Scientist: The target is a bacterial ribonuclease domain-containing protein: MVLFLFWQALPPAAAGQGTAAEPSSRATREAQVPEKAREVLAEIQKRNGEPLPGYVGGRVFGNRERRLPHGDYREYDVNPKRPGKNRGTERIVIEQRTGKAYYSRDHYETFTPMN

The starting antibody Fv, numbered sequentially along each chain, is: VH: QVQLVQSGAEVKKPGASVKVSCKASGYTFTSYTISWVRQAPGQGLEWMGVIYHRGRTRYAQKLQGRVTMTTDTSTSTAYMELRSLRSDDTAVYYCARRYLAIADVWGQGTTVTVSS VL: DIQMTQSPSSLSASVGDRVTITCRASEDIDNYLSWYQQKPGKAPKLLIYAADNLHTGVPSRFSGSGSGTDFTLTISSLQPEDFATYYCQQSLNGFTFGQGTKLEIK

A model of the two together, with the target as the first chain:
């Protein structure tokens, strides 16, 4: 049975994954995720999904505008909470079943894959 | 007390290699990254690269291909090896630990002299 | 690579003066900028992180400001121990330094 033509009908997994944008080059993608954000993600993972001390995070992210693939997401601040200061717009969003993470510099308007 | 203690001064000839060690104490080594920075005599600081606790590295473009950074978690020690040395590699070499991209603790520096 | 340009390269000032040092990034780095102080023969010391946050133990006469591409370190009233070389460092992509600003006694 040479219905390997059936597997040719399978969509490319990367092309079918939803609204998260991929940069056109590797160097461009690396420039879009700050070094600090990568370290914050690593710390959250070590802490089994708990935010770093002094950071806001671990709350449900609803994905109501459907900018990400369907999933169960938690949101995290990239910067610590400071009395009297704005929290800023930088966020990490983590899909709970897969561990796939996204960075947003603009309070969920755009997302860049981290892993 | 948090410390980074580096290996001693080295004198090398052009074309040789040097491997500088940086031993950490007083903190959980795998919770921080290690950055390497050098400073030629009378010159500014030059970032060389970083090694993350899982062993992934990023090197300054100028040094790509000549530098290798490693760690040994069993001894809490980071290493920087610079190959194909040239006279303009003469510098003080620093290690620094980084947490959340901030270098808060520095080693004492290691002088490497490259001369014919 | 993101390039960092400091200004001035050197500066003479007196104790009690207000001193301003600038740093410019070749591209938008948000607030991913730190300031370091270095005295001769010594390792650098962190002063300011995230553009405007004072590191623990740093005197309050030091302050940082700016975002995007233009950043400033200010010393409000210069003290004898502040004569040193100052470096900015970006941490958005890699960790490149500015060329340094040497602050000398007038």
């Amino acid at each position: 049975m040479v219905l390997f033509l059936f597997w040719q009908a399978l969509p490319p997994a990367a092309a079918g994954q939803g609204t998260a944008a991929e940069p056109s080059s590797r160097a461009t993608r690396e420039a879009q995720v700050p070094e600090k954000a990568r370290e914050v993600l690593a710390e959250i993972q070590k802490r089994n999904g708990e935010p770093l001390p002094g950071y806001v995070g671990g709350r449900v992210f609803g994905n109501r505008e459907r900018r990400l693939p369907h999933g169960d997401y938690r949101e995290y601040d990239v910067n610590p909470k400071r009395p009297g200061k704005n929290r800023g717009t930088e966020r990490i969003v983590i899909e709970q079943r897969t561990g796939k993470a996204y960075y947003s510099r603009d309070h969920y308007e755009t997302f860049t894959p981290m892993n | 007390q948090v410390q980074l203690v580096q290996s001693g001064a080295e004198v090398k000839k052009p074309g040789a290699s040097v491997k500088v060690s940086c031993k950490a104490s007083g903190y959980t080594f795998t919770s921080y990254t290690i950055s390497w920075v050098r400073q030629a005599p009378g010159q500014g600081l030059e970032w060389m690269g970083v090694i993350y606790h899982r062993g992934r590295t990023r090197y300054a473009q100028k040094l790509q291909g000549r530098v290798t950074m490693t760690t040994d978690t069993s001894t809490s020690t980071a290493y920087m090896e610079l190959r194909s040395l040239r006279s303009d590699d003469t510098a003080v070499y620093y290690c620094a630990r980084r947490y959340l991209a901030i270098a808060d603790v520095w080693g004492q520096g290691t002088t490497v002299t490259v001369s014919s | 690579d993101i390039q960092m340009t400091q200004s001035p390269s050197s500066l003479s000032a007196s104790v009690g003066d207000r001193v301003t040092i600038t740093c410019r990034a070749s591209e938008d780095i948000d607030n991913y900028l730190s300031w370091y102080q270095q005295k001769p023969g010594k390792a650098p010391k962190l002063l300011i992180y995230a553009a405007d946050n004072l590191h623990t133990g740093v005197p309050s006469r030091f302050s940082g400001s700016g975002s995007g591409t233009d950043f400033t370190l200010t010393i409000s009233s210069l003290q004898p121990e502040d004569f040193a070389t100052y470096y900015c460092q970006q941490s958005l992509n890699g960790f490149t330094f500015g060329q340094g600003t040497k602050l000398e006694i007038k």

Colleague: All the structures and binding changes here are computed predictions, not experimental observations.

Scientist: What does light p.Asp30Tyr/p.Tyr32Met do?

Colleague: Predicted affinity falls sharply. In the starting design, light Asp30 forms a salt bridge with target Arg105, although it lies near the like-charged Glu90. Light Tyr32 rests against target Pro34 and Glu90 and hydrogen-bonds to the latter. The variant cannot be placed reliably, but losing the charge, the phenol or both may be the cost. The starting design remains the incumbent.

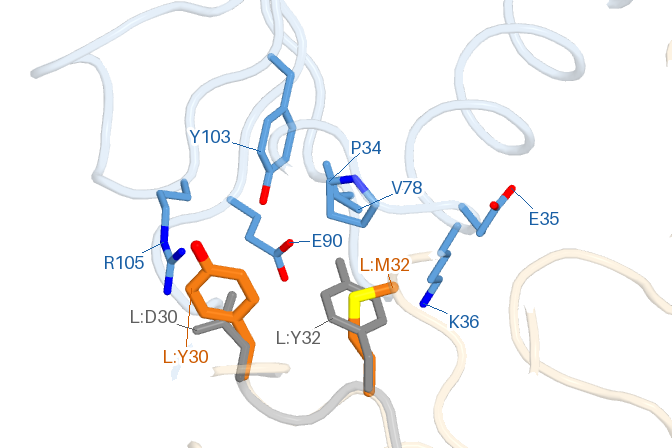
Light p.Asp30Tyr/p.Tyr32Met is overlaid on the earlier pose near target Pro34, Glu90 and Arg105, with old side chains gray, new ones orange and target residues blue. Here and below, any dashes link polar atoms that lie close in one sampled model; only those that persist from model to model count as bonds in the text.

Scientist: How about heavy p.Leu100Met, in CDR-H3?

Colleague: It is predicted to bind far more weakly. Heavy Leu100 nestles among target Lys36, Glu39, Val40 and Leu52, and its backbone hydrogen-bonds to Glu39. Methionine's contacts are uncertain. It is also hydrophobic, so leucine's particular shape probably matters.

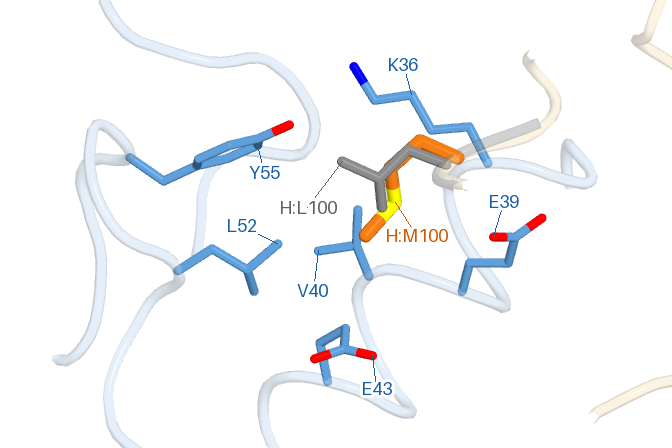
Heavy p.Leu100Met is overlaid on the earlier pose among target Lys36, Glu39, Val40 and Leu52.

Scientist: And next door, heavy p.Ala101Met?

Colleague: Predicted affinity decreases. Heavy Ala101 touches target Lys36 while its backbone bonds to Glu39. No dependable pose emerges for methionine, but a long side chain may be hard to fit where the backbone approaches so closely.

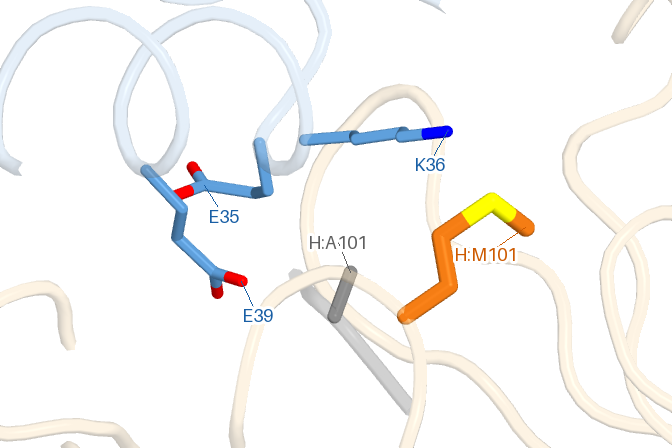
Heavy p.Ala101Met is shown with target Glu35, Lys36 and Glu39.

Scientist: What happens with light p.Ser91Glu, in CDR-L3?

Colleague: Predicted affinity is about the same, so the incumbent stays. The pose shifts, but glutamate, like serine, only grazes target Glu35. That may be why the added charge matters so little.

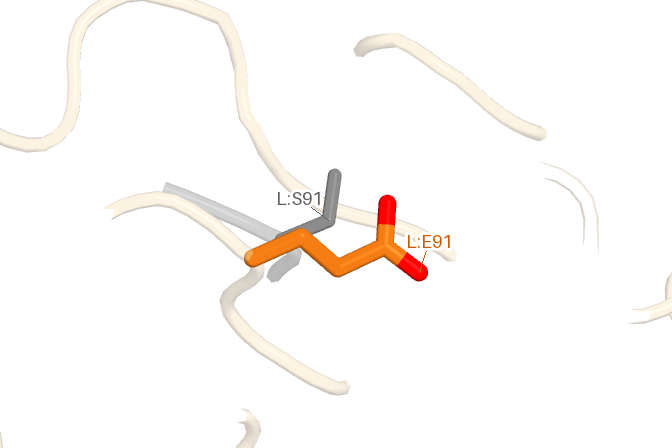
Light p.Ser91Glu is shown with no target residue close enough to draw.

Scientist: Suppose heavy p.Leu100Ile comes with light p.Tyr32Phe?

Colleague: That is computed to be strongly unfavorable. Isoleucine moves the branch point of the side chain lying against target Val40 and Leu52, and phenylalanine lacks the hydroxyl that bonds to target Glu90. Either change could matter, however conservative it looks, and the new contacts are unresolved.

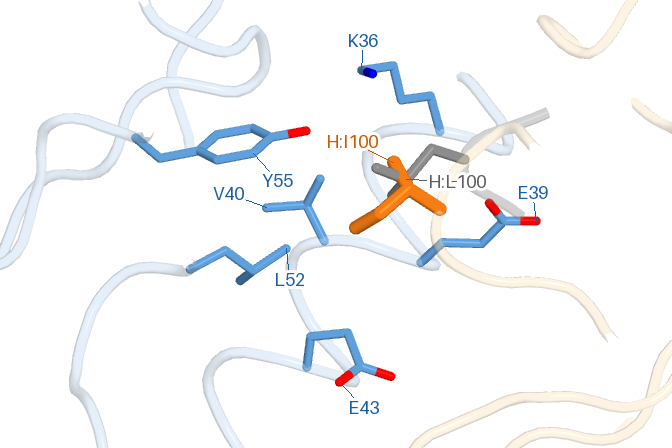
Heavy p.Leu100Ile appears among target Lys36, Glu39, Val40 and Leu52.

Scientist: What about light p.Leu92Phe/p.Phe95Arg?

Colleague: Predicted affinity falls a long way. Light Leu92 touches target Pro34 and shares a backbone hydrogen bond with Glu35, against which light Phe95 lies. Arginine might seem a natural partner for that glutamate, but no trustworthy pose supports the pairing. Extra bulk at 92 or the lost ring at 95 could be responsible.

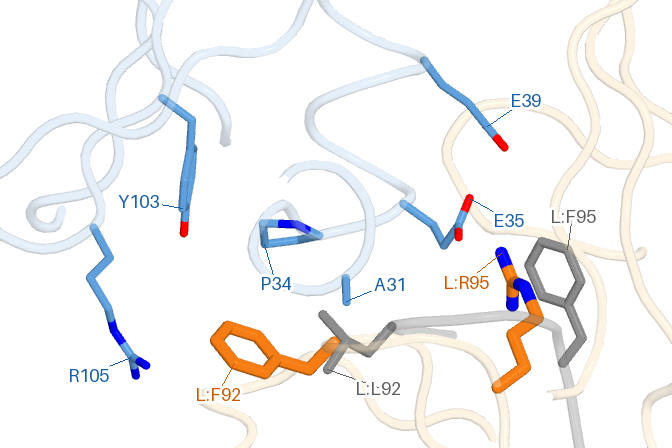
Light p.Leu92Phe/p.Phe95Arg is shown near target Pro34, Glu35 and Glu39.

Scientist: How does heavy p.Leu100Tyr fare?

Colleague: It is predicted to bind much more weakly, and its placement is unclear. A large ring with a polar tip probably fits poorly where leucine meets target Val40 and Leu52.

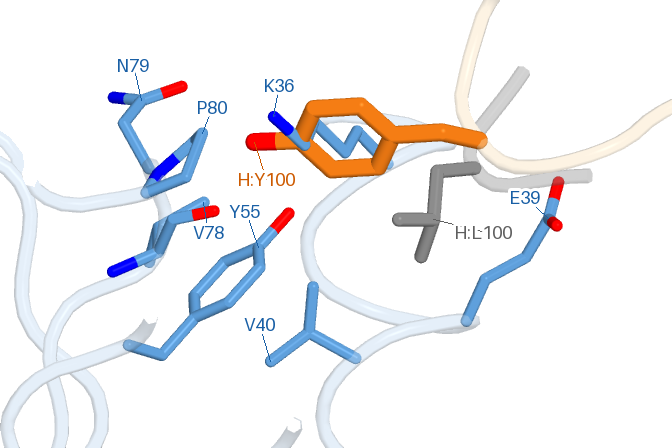
Heavy p.Leu100Tyr is overlaid on the earlier pose near target Lys36, Val40, Tyr55 and Val78.

Scientist: And heavy p.Leu100Ile with light p.Asp52Phe?

Colleague: Predicted affinity decreases steeply. Besides reshaping the leucine contact, this removes the CDR-L2 salt bridge from light Asp52 to target Lys85. The new arrangement is uncertain. Both trials containing isoleucine fare badly, but neither isolates it.

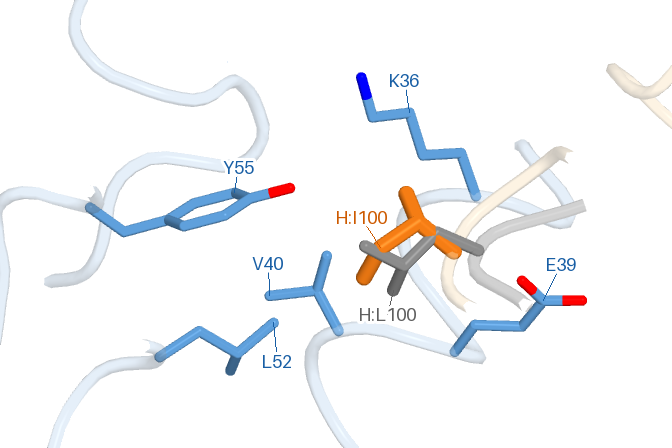
Heavy p.Leu100Ile is drawn with target Lys36, Val40, Leu52 and Tyr55.

Scientist: What comes of heavy p.Leu100Gly with light p.Asn53Gln?

Colleague: The pair is computed to be very unfavorable, with no reliable pose. Light Asn53 only skims target Arg82 and Lys85, whereas glycine gives up all of leucine's side-chain packing. That makes glycine the likelier cause, though the changes are not separated.

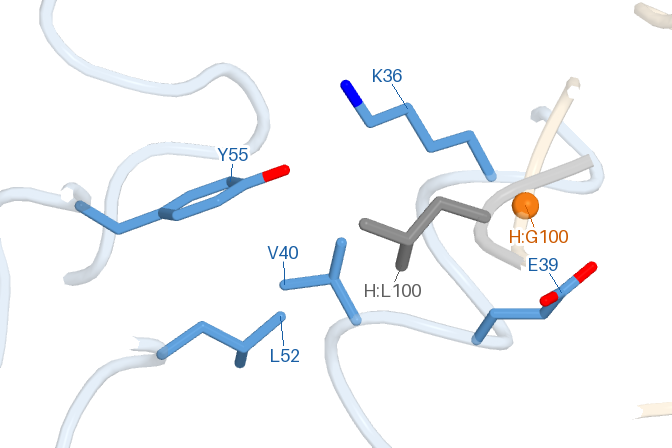
Heavy p.Leu100Gly is overlaid on the earlier pose beside target Lys36, Val40 and Leu52.

Scientist: In CDR-H2, what does heavy p.His53Tyr do?

Colleague: Predicted affinity is essentially unchanged. Either ring lies against target Ala42 and Lys46, suggesting that this surface accepts both. The pose shifts and heavy Tyr52 gains contact with target Glu39, but the starting design is still the incumbent.

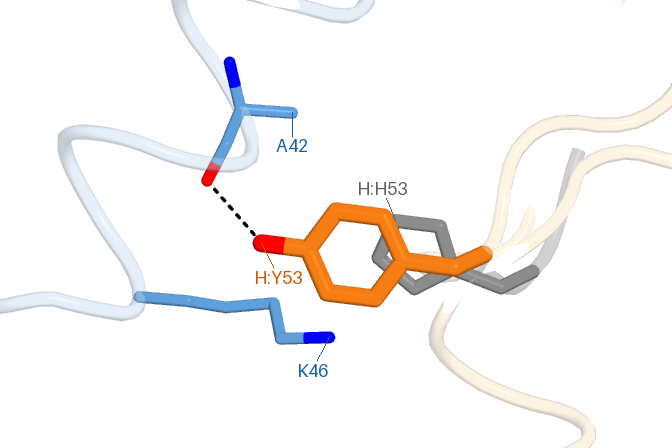
Heavy p.His53Tyr is shown beside target Ala42 and Lys46.

Scientist: What about light p.Leu92Gly/p.Phe95Tyr?

Colleague: Predicted affinity rises greatly, and this becomes the incumbent. Light Tyr95 keeps the ring against target Glu35 and adds a hydrogen bond to Glu39, whose carboxylate suits a hydroxyl donor. Light Gly92 gives up leucine's packing with target Pro34 and its backbone bond to Glu35, and now only brushes the surface.

The pose also shifts. Heavy Thr33 gains a hydrogen bond to target Glu39, heavy Tyr52 meets the same residue, and heavy Ala101 reaches target Glu35, while heavy Tyr99 leaves target Glu43. The hydroxyl may anchor the binder while glycine lets it resettle, but neither change can take the credit alone.

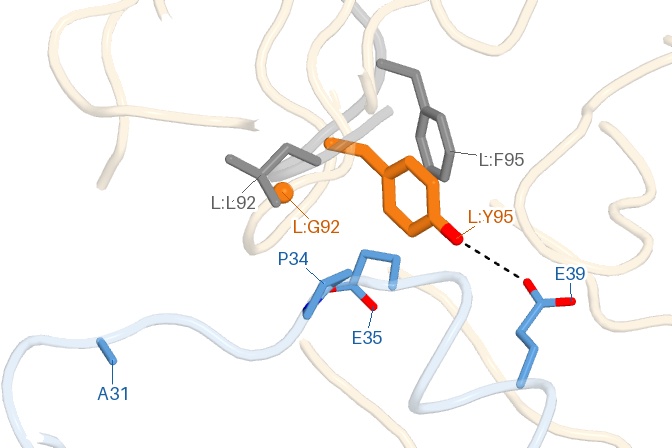
Light p.Leu92Gly/p.Phe95Tyr appears with target Ala31, Pro34, Glu35 and Glu39.

Scientist: On that background, what does light p.Tyr32Ser do?

Colleague: The variant is predicted to bind far more weakly. In the incumbent, light Tyr32 lies against target Pro34, Lys36 and Glu90 and hydrogen-bonds to Glu90. Serine's contacts cannot be assigned. It keeps a hydroxyl, but presumably lacks the reach and broad surface of the ring.

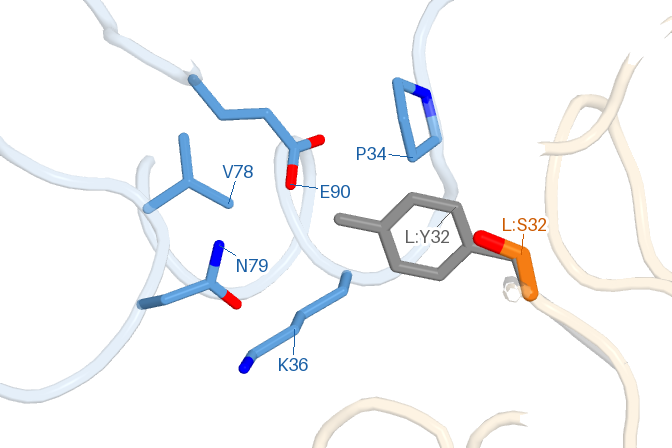
Light p.Tyr32Ser is overlaid on the earlier pose near target Pro34, Lys36 and Glu90.

Scientist: And heavy p.Ala101Gly?

Colleague: Predicted affinity falls. The backbone bond to target Glu39 survives, but the packing against Glu35 and Lys36 goes, and heavy Thr33 loses its hold on target Glu39. Since methionine is also unfavorable here in the starting design, a methyl group seems to be about the size that fits.

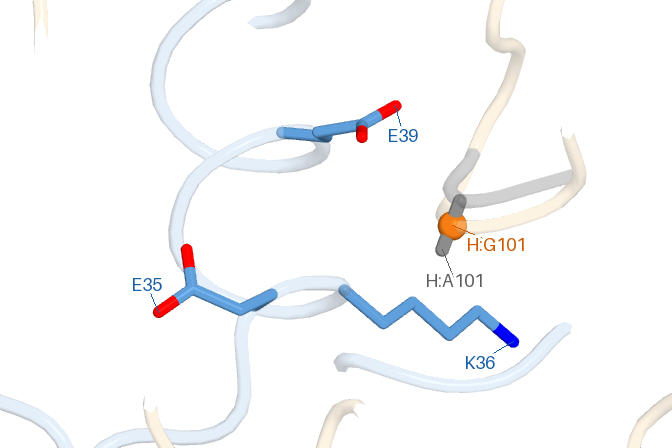
Heavy p.Ala101Gly is drawn with target Glu35, Lys36 and Glu39.

Scientist: How does heavy p.Ser31Leu with light p.Gly94Asp turn out?

Colleague: It is computed to be highly unfavorable. Heavy Ser31 hydrogen-bonds to target Lys46, and the backbone of light Gly94 to target Glu35. Leucine has no polar group on its side chain, and aspartate would bring bulk and negative charge toward a glutamate. Both explanations are plausible, but the variant has no settled pose.

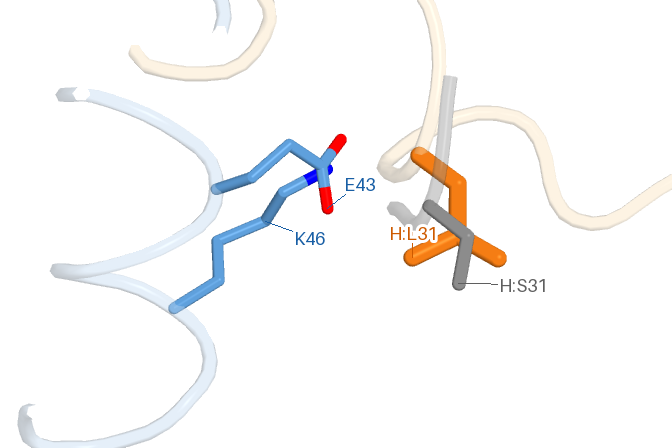
Heavy p.Ser31Leu is shown near target Glu43 and Lys46.

Scientist: What about heavy p.Ala101Leu with light p.Gly92Phe?

Colleague: Predicted affinity decreases greatly. Heavy Ala101 fits against target Glu35 and Lys36, while light Gly92 lightly touches target Gln32, Val33 and Pro34. The new contacts are unknown, though enlarging either residue could crowd this stretch of the target.

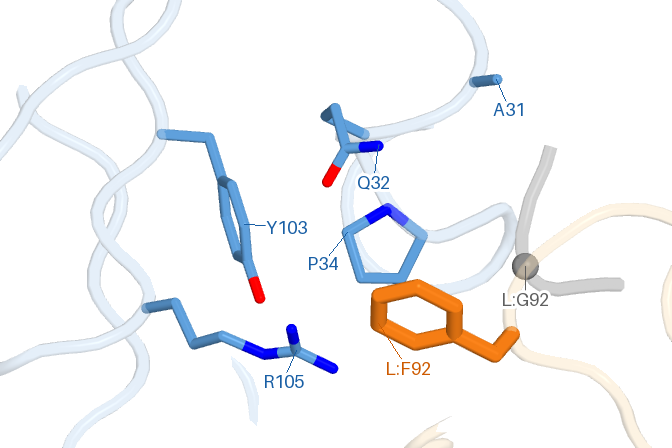
Light p.Gly92Phe appears near target Ala31, Gln32, Pro34 and Tyr103.

Scientist: What follows from heavy p.Ala103Ser?

Colleague: It is predicted to bind more weakly. Neither residue makes lasting contact with the target, yet heavy Thr33 loses its packing against target Glu39, and light Asp28 its salt bridge to target Arg105. The effect may be indirect, since local contacts do not explain it.

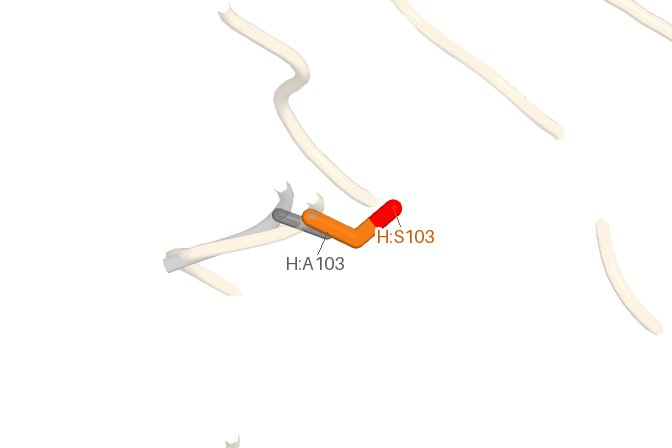
Heavy p.Ala103Ser is shown with the old binder overlaid on the new pose and no target residue near enough to draw.

Scientist: In CDR-H1, what does heavy p.Thr33Ile do?

Colleague: Predicted affinity increases, and the change joins the incumbent. Isoleucine gives up threonine's hydrogen bond to target Glu39 but still rests against that residue. Heavy His53 gains a hydrogen bond to target Glu43 and heavy Tyr99 regains contact there, while heavy Ala101 loses touch with target Glu35. A glutamate has a nonpolar stem as well as a charged tip, so isoleucine may suit the stem, and the gains at Glu43 may also contribute.

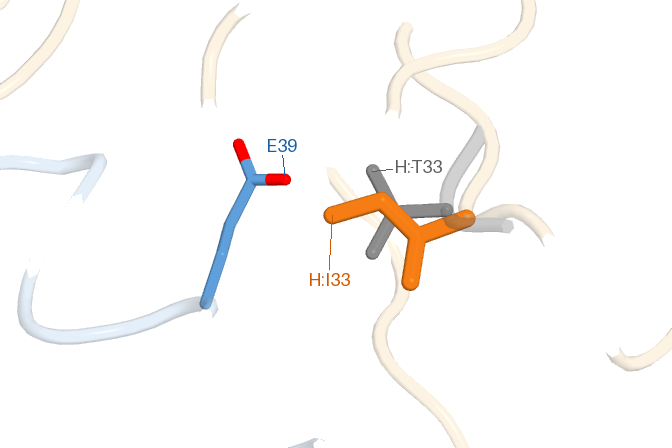
Heavy p.Thr33Ile is shown beside target Glu39.

Scientist: And light p.Asp30Gln?

Colleague: It is predicted to bind more tightly and is carried forward. Light Asp30 pairs with target Arg105 but sits near the negative Glu90. Glutamine trades the salt bridge for packing against Arg105 and a hydrogen bond to target Tyr103. A neutral amide plausibly relieves the repulsion while keeping a polar contact. Tyrosine is neutral too, but its trial also removes light Tyr32, so it cannot show whether neutrality is enough.

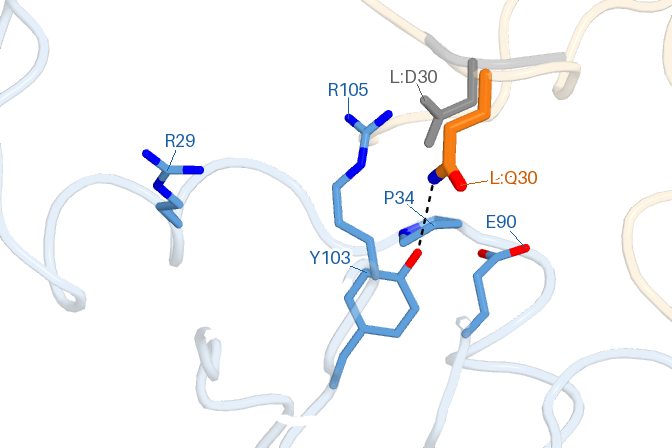
Light p.Asp30Gln is drawn with target Glu90, Tyr103 and Arg105.

Scientist: Which design is best overall?

Colleague: The one with heavy p.Thr33Ile and light p.Asp30Gln/p.Leu92Gly/p.Phe95Tyr. It is predicted to bind far more tightly than the start, with a confidently modelled interface. Its sequence is: VH: QVQLVQSGAEVKKPGASVKVSCKASGYTFTSYIISWVRQAPGQGLEWMGVIYHRGRTRYAQKLQGRVTMTTDTSTSTAYMELRSLRSDDTAVYYCARRYLAIADVWGQGTTVTVSS VL: DIQMTQSPSSLSASVGDRVTITCRASEDIQNYLSWYQQKPGKAPKLLIYAADNLHTGVPSRFSGSGSGTDFTLTISSLQPEDFATYYCQQSGNGYTFGQGTKLEIK

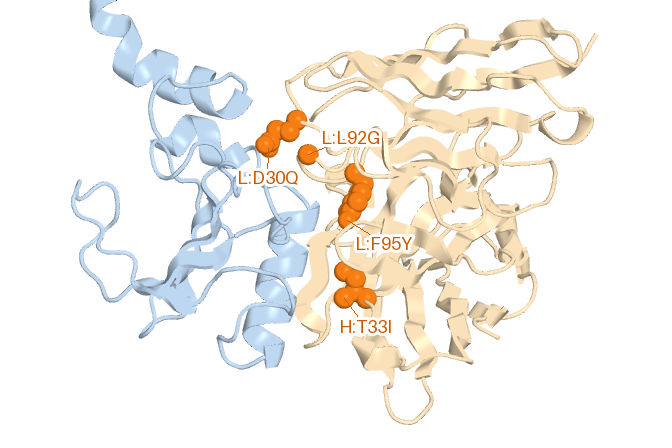
The whole final complex shows the target in pale blue and the binder in pale orange, with side chains that differ from the start as orange spheres.

Scientist: So what does this target want from a binder?

Colleague: The predictions favor a close fit along the target's helix from Glu35 to Lys46. On the heavy chain, that means leucine at 100 and a small alanine at 101, both with backbone bonds to target Glu39, a nonpolar isoleucine at 33, and a ring at 53. Heavy Arg58 supplies a salt bridge to target Glu35.

On the light chain, they favor tyrosine at 32 for target Pro34 and Glu90, a neutral amide at 30, and glycine at 92 together with tyrosine at 95. In the final model, light Tyr95 still lies against target Glu35, though its bond to Glu39 no longer appears, and the backbones of light Ser91 and Gly94 hold Glu35.

They argue against replacing heavy Leu100 or light Tyr32, resizing heavy Ala101, or putting serine at heavy 103. Phenylalanine at light 92, aspartate at light 94 and arginine at light 95 also look risky, though that evidence comes only from paired changes.